We began with an antibody Fv set against an AlpA family transcriptional regulator from Burkholderiales. Every structure and every effect on binding described here came from a predictive model, and none from the bench.

The target: MDAQTQAPALHLAHTAKPVTPRDRLIRLPQVVAVVNFQKSTIYGWIKEGKFPRPIQIGRMSAWPESAVHQWVQDRIQEAQQ

The starting design: VH: QVQLVQSGAEVKKPGSSVKVSCKASGGTFSNYRWSWVRQAPGQGLEWMGWIIPILGMINYAQKFQGRVIITADESSNTAYMELNSLKSEDTAVYYCAKDDLPIGQIGPGSDYEDREIWGQGTMVTVSS VL: DIVLTQTPLSLPVSLGDQASISCRSSQSLLDEFGDNLLHWYLQKPGQSPKLLIYKASNRASGVPDRFSGSGSGTDFTLKISRVEAEDLGVYFCSQMVDPSSRTFGAGTKLELK

Predicted structure:
């Protein structure tokens, strides 16, 4: 089951697809829940190039879930050095 | 360095279809937005749609909805654009382009460089 | 759709002149990070467009520093401090604020007098 969340101007992937989705989009509340930092910290990191930049869907921002989890793993590995 | 190589020029009759390919090499494929843009002779640029392969997301410009099919083959790093029910007004150069930085990529300050790279273009001529 | 209006449509110059091209947007191009999602391209005859300036003011890799971009929100300007022969061609602005409805300006032809 594809876990894609539709933006208002998009239709869920019921179009014919040669591509199988291997990721999904999550919104800021889910990002905050994953990384456990507030919006202002996350947005400050994006400006500094230290956190994944979101994809714009219309005027809404969303993140590939895998990119957010990879960021967490990278930070854990850096702390263990 | 990513390089985009498109399929060769085509001459088509009205009512037929064309499928243009765009092969990406020298980089990753699935985690970018791949756009299709056309340019009729002596005219400006017209966006047709895009695909983001890793997300399975496709979007079409309203003008082309119902006539354009954009697909990707991740195994060959190739994006495709098919335009159906061709008319003489569809005579144009068709470009593929790699949009923006990789989706979800993090890096040093150079990652803010918005390096859009375009293919060489594919001339499609529709004539009787 | 976001409409981008370029002025002038034709800009005759002599080599060494300063050139200035305007792009006006029907809607703000600022995103929530404070970036203006307005890009400038040069298309030389027989070539595909090449990115010159991204996010209103940042030069793409390999672009000479005689090119500069400025502006915010709805009004943007591309300047060439001293035009060289290799700068001749058609300049386009484009917006990416709405990636499901990307649009381009009509173009400004930079040509010799």
């Amino acid at each position: 089951m594809d876990a894609q969340t539709q933006a208002p101007a998009l239709h869920l992937a019921h179009t014919a697809k040669p591509v199988t989705p291997r990721d999904r989009l999550i919104r800021l509340p889910q990002v905050v829940a994953v990384v456990n930092f507030q919006k202002s910290t996350i947005y400050g990191w994006i400006k500094e190039g230290k956190f994944p930049r979101p994809i714009q869907i219309g005027r809404m921002s969303a993140w590939p879930e895998s990119a957010v989890h990879q960021w967490v793993q990278d930070r854990i590995q850096e702390a263990q050095q | 360095q990513v390089q985009l190589v498109q399929s060769g020029a085509e001459v088509k009759k009205p009512g037929s279809s064309v499928k243009v390919s765009c092969k990406a090499s020298g980089g990753t494929f699935s985690n970018y937005r791949w756009s299709w843009v056309r340019q009729a002779p002596g005219q400006g640029l017209e966006w047709m749609g895009w695909i983001i392969p890793i997300l399975g997301m496709i979007n079409y410009a309203q003008k082309f909805q119902g006539r354009v099919i954009i697909t990707a083959d991740e195994s060959s790093n190739t994006a495709y654009m098919e335009l159906n029910s061709l008319k003489s007004e569809d005579t144009a150069v068709y470009y593929c382009a790699k949009d923006d930085l990789p989706i979800g990529q993090i890096g040093p300050g150079s990652d803010y460089e918005d390096r859009e790279i375009w293919g060489q273009g594919t001339m499609v001529t529709v004539s009787s | 759709d976001i409409v981008l209006t370029q002025t002038p449509l034709s800009l005759p110059v002599s080599l060494g002149d300063q050139a200035s091209i305007s792009c006006r947007s029907s809607q703000s191009l600022l995103d929530e990070f404070g970036d203006n999602l307005l890009h400038w391209y040069l298309q030389k005859p027989g070539q595909s467009p090449k990115l010159l300036i991204y996010k209103a003011s940042n030069r793409a890799s390999g672009v000479p520093d005689r090119f500069s971009g400025s502006g915010s929100g709805t009004d943007f300007t591309l300047k060439i401090s001293r035009v060289e022969a290799e700068d001749l061609g058609v300049y386009f602005c484009s917006q990416m604020v709405d990636p499901s409805s990307r649009t381009f300006g009509a173009g400004t032809k930079l040509e010799l007098k």

Binder residues carry H: for the heavy chain or L: for the light chain, and target residues have no prefix. Numbering runs sequentially along each chain.

At the outset, CDR-H2 laid H:L55 and H:M57 against L25, while H:S30 and H:E74 made polar contacts with R22. From CDR-H3, H:I103 rested on I55 and P64, and H:I106 covered the loop from K50 to P52. In CDR-L1, H:-chain contacts gave way to a helical patch, where L:E32 and L:F33 met Y43, and nearby L:D35 formed a salt bridge with R53. Each round was built on the best design so far, the parent, and compared with it.

## Round 1

With H:G104F + H:Y112T, predicted binding was essentially unchanged, and the parent stayed. In CDR-H3, the new phenylalanine settled against P64 and A67, which glycine had only grazed, while threonine gave up tyrosine's faint touch on R53. The pose moved, but the extra hydrophobic contact brought no net gain.

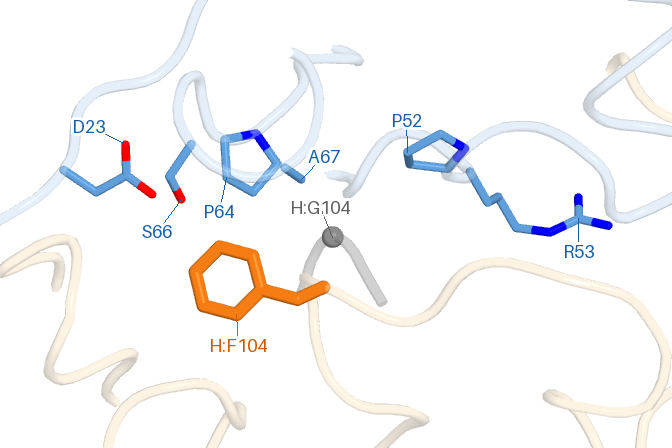
H:G104F near P52, R53, P64 and A67, with the old residue in gray, the new one in orange and the target's residues in blue. Dashes in these pictures mark polar contacts in a single prediction; the discussion ignores those that don't recur across predictions.

## Round 2

H:P53V + L:F33E came out behind in the prediction. The CDR-H2 proline had hardly reached V19, whereas L:F33 had lain against Y43, I46 and P54. The variant could not be placed reliably. A carboxylate probably suited that nonpolar patch poorly, though losing the proline may also have loosened CDR-H2.

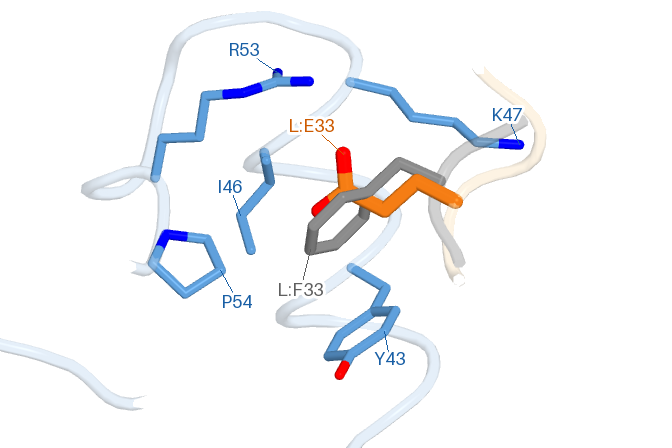
L:F33E, overlaid on the parent's pose, beside Y43, I46 and P54.

## Round 3

Computed binding went up sharply with H:I52T + H:G109P, and this design became the parent. In CDR-H2, threonine packed against I55, where isoleucine had made no lasting contact. Neither glycine nor proline at H:109 engaged the target, though proline may have stiffened CDR-H3.

The binder resettled, and the backbones of H:G104 and H:Q105 formed hydrogen bonds with the backbone of R53. H:L55 traded D23 for I55, and L:F33 left P54. The new main-chain pairing plausibly contributed, but neither substitution could be credited alone.

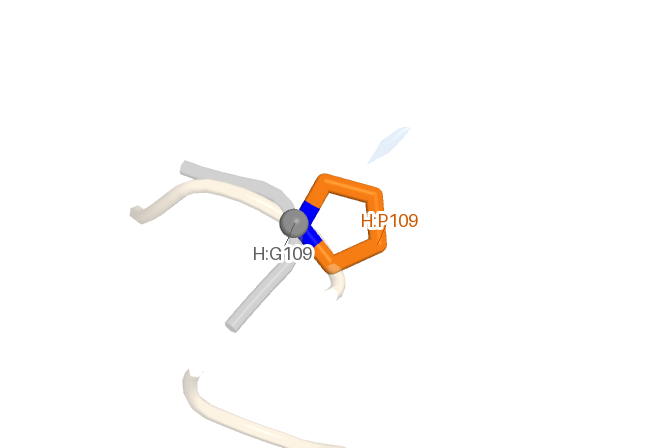
H:G109P, with no target residue near enough to be drawn.

## Round 4

H:L101E + L:E32Y made a far poorer predicted binder, with no dependable pose. In the parent, H:L101 of CDR-H3 leaned on R53. L:E32 was by now deeply engaged: it formed a salt bridge with R27, packed against L28 and M60, and made backbone-mediated hydrogen bonds with K39, R59 and S61. A bulky, neutral tyrosine probably could not sustain that network, while glutamate at H:101 sacrificed nonpolar surface.

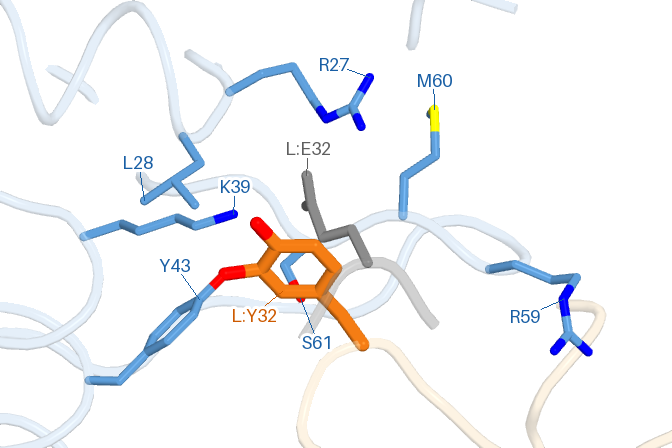
L:E32Y among R27, L28, K39, R59, M60 and S61.

## Round 5

H:I106P + L:S28T was predicted to destabilize the complex severely. H:I106 had covered K50, F51 and P52, and the backbone of L:S28 in CDR-L1 had hydrogen-bonded to R59. The new contacts were uncertain. Proline may have bent CDR-H3 while shrinking its hydrophobic surface, and branched threonine may have disturbed CDR-L1.

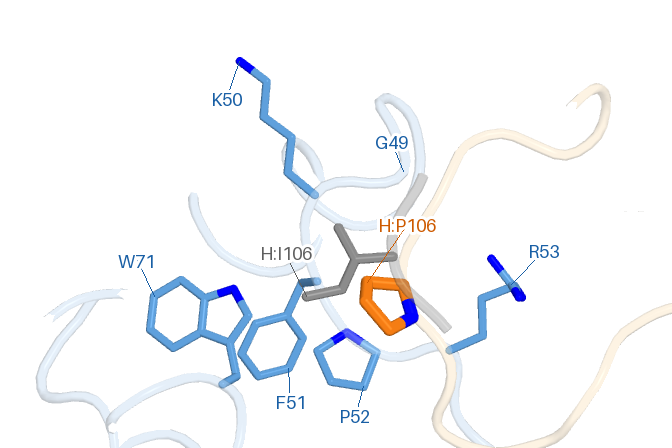
H:I106P beside K50, F51, P52 and W71.

## Round 6

After H:R33V + H:I58L, computed binding went down steeply, and no clear docking emerged. H:R33 in CDR-H1 had donated a hydrogen bond to the backbone of Q56, which valine's short hydrocarbon side chain cannot do. H:I58 in CDR-H2 had no regular target partner, so the arginine seemed the likelier loss, although it was not tested alone.

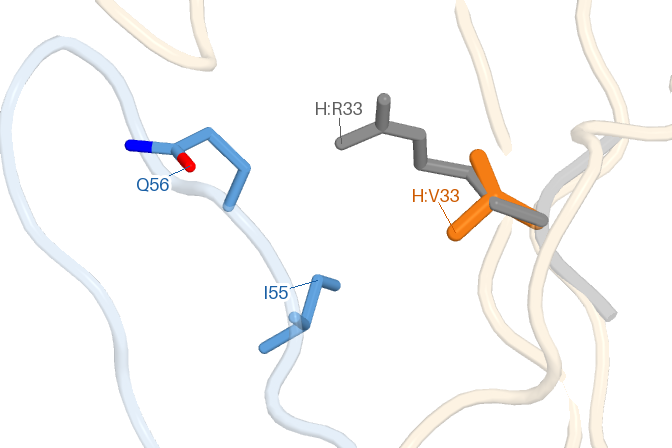
H:R33V, superimposed on the parent's pose, near I55 and Q56.

## Round 7

Predicted binding was greatly reduced by L:E32D + L:D35T. Both sat in CDR-L1, where L:E32 reached R27 and S61, and L:D35 lay against Y43 and hydrogen-bonded to it. The variant's placement was unresolved. Aspartate kept the charge at L:32 but may have been too short for the network, and threonine may have failed to hold Y43.

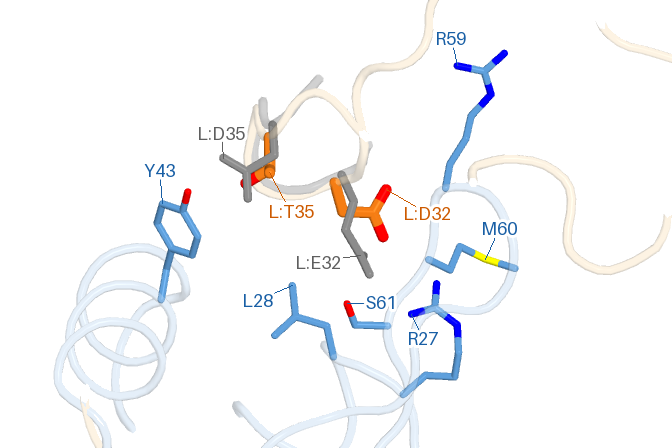
L:E32D + L:D35T, laid onto the parent's pose, with R27, L28, Y43 and S61.

## Round 8

H:I54Y + L:F33Y was a poorer predicted binder. In CDR-H2, H:54 merely exchanged a glancing contact with R22 for one with D23. L:F33 had nestled among L28, K39, Y43 and W63; tyrosine kept K39 and Y43 and added S61, but lost L28 and W63. As the pose shifted, H:T52 came off I55, L:E32 came off L28, and L:D35 stopped packing against Y43. The added hydroxyl perhaps fitted badly in this largely nonpolar pocket.

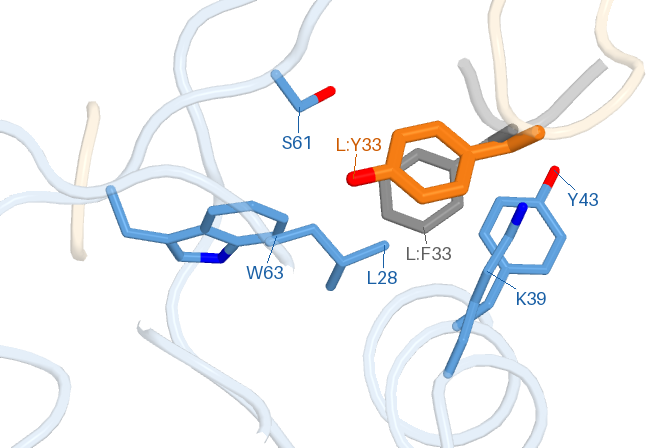
L:F33Y among L28, K39, Y43, S61 and W63.

## Round 9

H:L101E + H:I103M came out far behind in the prediction. These CDR-H3 residues had supplied nonpolar packing, H:L101 against R53 and H:I103 against I55 and P64, and the variant had no trustworthy pose. Glutamate beside arginine might look attractive, yet H:L101E had now featured in two large losses. That suggested leucine's packing mattered more, although a second substitution clouded each case.

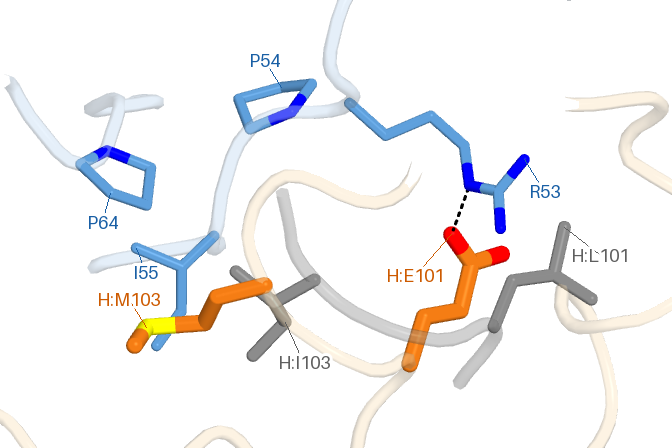
H:L101E + H:I103M near R53, P54, I55 and P64.

## Round 10

With L:E32Y + L:L37I, computed binding fell a long way, leaving the binder's position in doubt. Tyrosine again removed the carboxylate that had paired with R27, so the reasoning from round 4 plausibly applied. Isoleucine also changed the branching at L:37, a CDR-L1 position that had rested on Q56, and may have added to the cost.

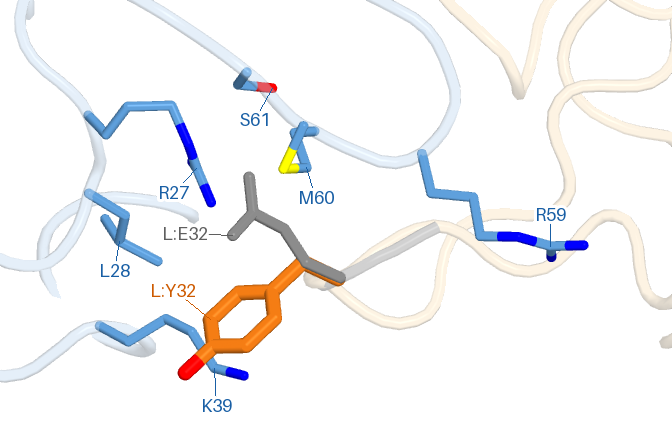
L:E32Y, overlaid on the parent's pose, with R27, L28, K39 and R59.

## Round 11

H:Y112F + L:S28N improved predicted binding, and both substitutions were carried forward. Phenylalanine packed against R53 as tyrosine had in the parent, so the hydroxyl appeared dispensable. Asparagine kept the backbone hydrogen bond to R59 and added one through its longer, amide side chain. The pose adjusted, and the backbone of H:Q105 gained a further bond to R53. These polar contacts offered a reasonable explanation for the pair's gain.

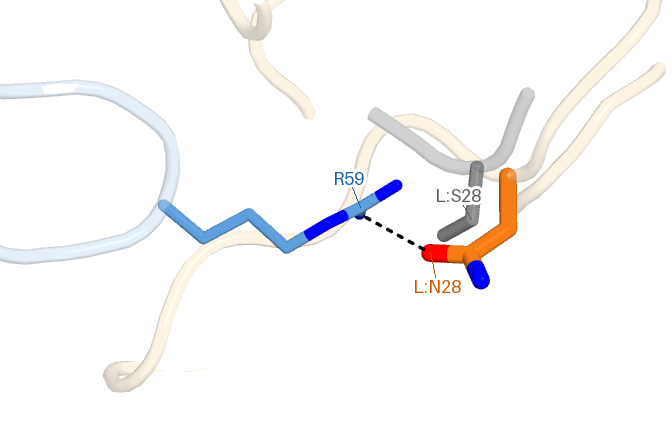
L:S28N next to R59.

## Round 12

H:I103L + L:M96K came out about level in the prediction and was not kept. Leucine held on to I55 and P64 and also reached P54, while lysine in CDR-L3 only brushed G58, as methionine had. Losses elsewhere may have offset the added packing: H:M57 left L25, L:P99 left I57, and H:Q105 gave up its recently gained bond to R53.

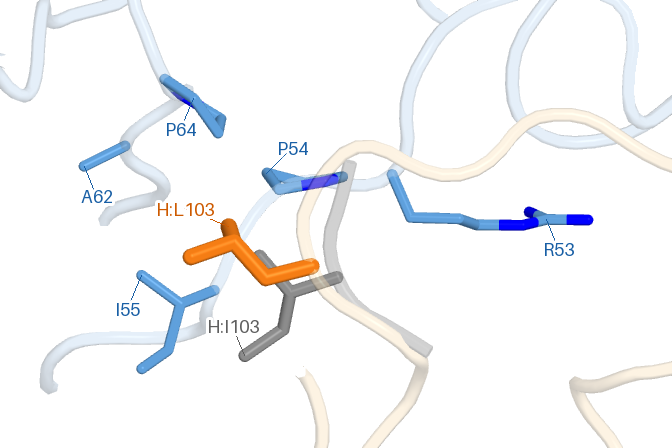
H:I103L beside P54, I55, A62 and P64.

## Round 13

H:I103F + H:F112G gave a much poorer predicted binder, whose contacts could not be read with confidence. A phenyl ring may have been too large for the space isoleucine filled by I55 and P64. Glycine, meanwhile, removed the ring lying against R53. Losing the ring at H:112 had been tolerated in round 1, but it had scarcely touched the target then.

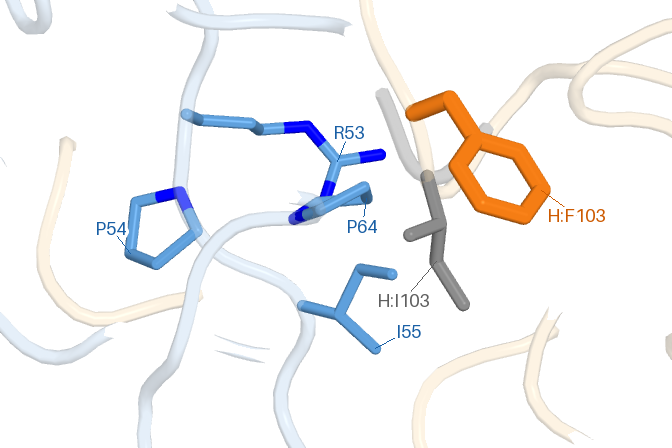
H:I103F near R53, P54, I55 and P64.

## Round 14

L:F33K + L:P99F was predicted to destabilize the complex strongly, and no convincing arrangement emerged. L:F33 had filled the pocket lined by L28, K39, Y43 and W63, and L:P99 in CDR-L3 had sat against I57 and G58. Lysine would have brought positive charge close to K39, while phenylalanine may have crowded a spot suited to compact proline.

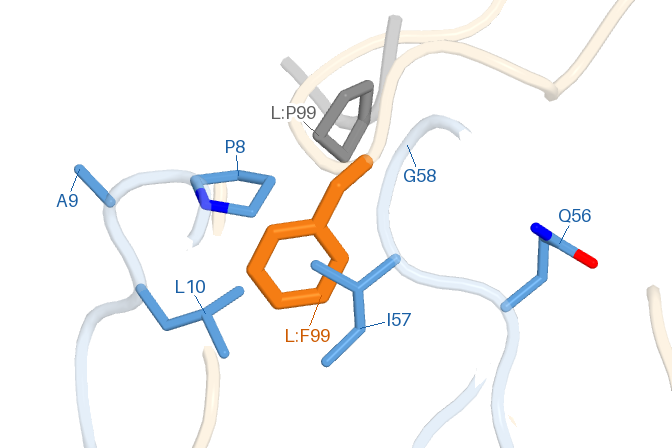
L:P99F, superimposed on the parent's pose, near L10, Q56, I57 and G58.

## Round 15

H:I103L + H:D111L came out ahead in the prediction and became the parent. Leucine at H:103 retained I55 and P64 and added P54 and L25. In the shifted pose, H:L101 moved from R53 to I55 and L:F33 gained I46, although H:M57 lost L25 and H:Q105 lost its extra bond to R53.

Neither residue at H:111 made lasting contact with the target. Since H:I103L had brought no gain alongside L:M96K, either H:D111L helped indirectly, perhaps by reshaping CDR-H3, or the lysine had masked a benefit.

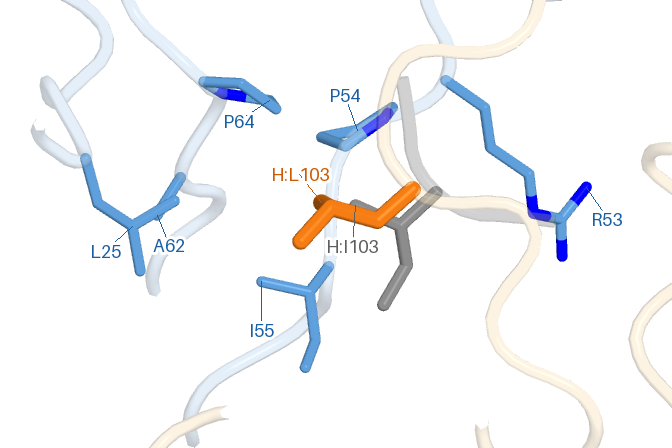
H:I103L among L25, P54, I55 and P64.

## Round 16

Computed binding went down with H:I106W + L:F33M. Tryptophan kept isoleucine's contacts with K50, F51 and P52 and extended to W71. Methionine, however, held only Y43, losing L28, K39, I46 and W63. The binder also shifted, and H:L55 slipped off I55. The underfilled pocket at L:33 seemed the likelier cause, with a flexible chain standing in for a broad ring.

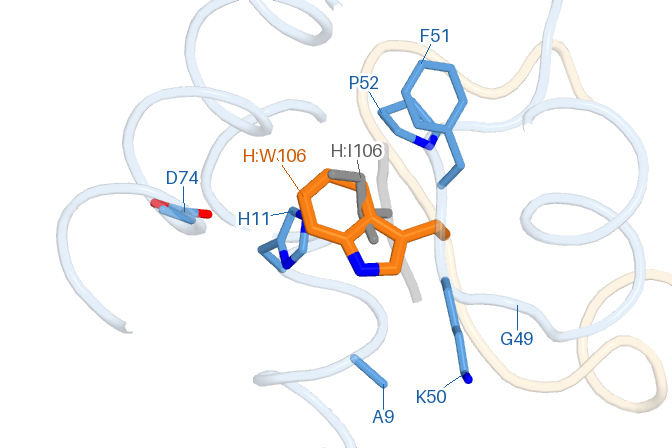
H:I106W near K50, F51 and P52, with the parent laid onto the new pose.

## Round 17

H:G104K + H:E113R reduced predicted binding heavily. Glycine's main-chain hydrogen bond with R53 disappeared, and lysine only skimmed S66 and A67. H:113 stayed at the fringe of R53, now with a like charge. A new backbone bond between H:G107 and G49 in the altered pose did not compensate. A large side chain at H:104 had been tolerated in round 1, so glycine may have mattered only once the pairing with R53 had formed.

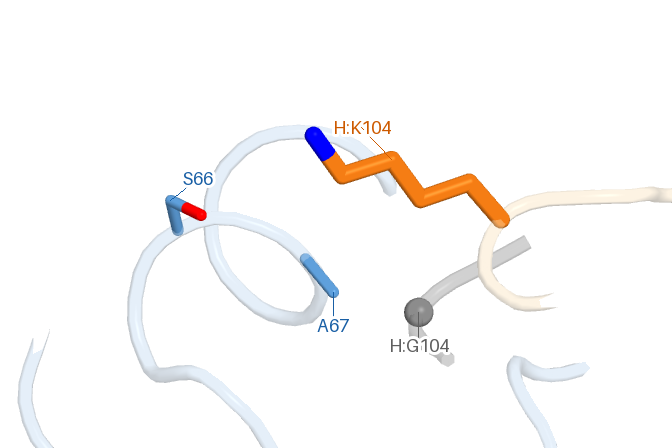
H:G104K near S66 and A67, with the parent overlaid on the new pose.

## The design that emerged

The best design came from round 15 and carried H:I52T + H:I103L + H:G109P + H:D111L + H:Y112F + L:S28N. It was a far better predicted binder than the start, although its modelled interface was only moderately certain.

Its sequence: VH: QVQLVQSGAEVKKPGSSVKVSCKASGGTFSNYRWSWVRQAPGQGLEWMGWITPILGMINYAQKFQGRVIITADESSNTAYMELNSLKSEDTAVYYCAKDDLPLGQIGPPSLFEDREIWGQGTMVTVSS VL: DIVLTQTPLSLPVSLGDQASISCRSSQNLLDEFGDNLLHWYLQKPGQSPKLLIYKASNRASGVPDRFSGSGSGTDFTLKISRVEAEDLGVYFCSQMVDPSSRTFGAGTKLELK

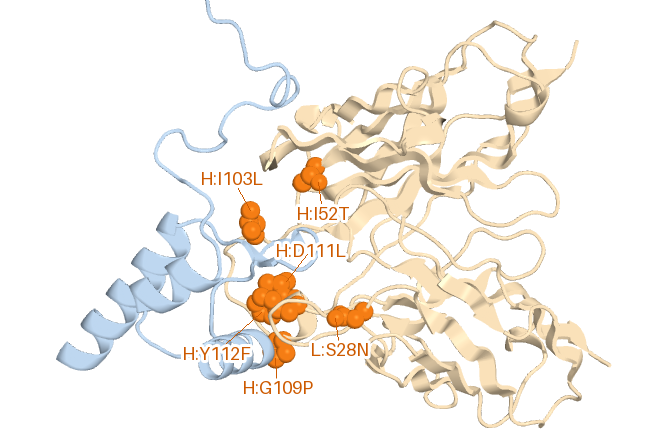
The whole final complex, with the target in pale blue, the binder in pale orange and the side chains that differ from the start as orange spheres.

## What the predictions favored

Two loops carried most of the interface, and because substitutions came in pairs, preferences at single positions remained inferences. In CDR-H3, the predictions favored medium-sized aliphatic side chains: leucines at H:101 and H:103 around I55, and isoleucine at H:106 over K50 to P52. They also favored main-chain pairing of H:G104 and H:Q105 with R53, and an aromatic ring at H:112 against that arginine. Proline at H:109 and leucine at H:111 accompanied gains without steady target contact, so loop shape probably counted too.

In CDR-L1, the preferred residues were asparagine at L:28 to bond with R59, glutamate at L:32 to reach S61, phenylalanine at L:33 to fill the pocket by Y43 and W63, and aspartate at L:35 to hold Y43. H:R33, L:L37 and L:P99 supported the stretch from Q56 to G58.

The changes to avoid, on these predictions, were putting charge into the nonpolar contacts, shortening or enlarging L:E32, and replacing L:F33, even with tyrosine. Disturbing the CDR-H3 backbone once it had paired with R53 was also disfavored.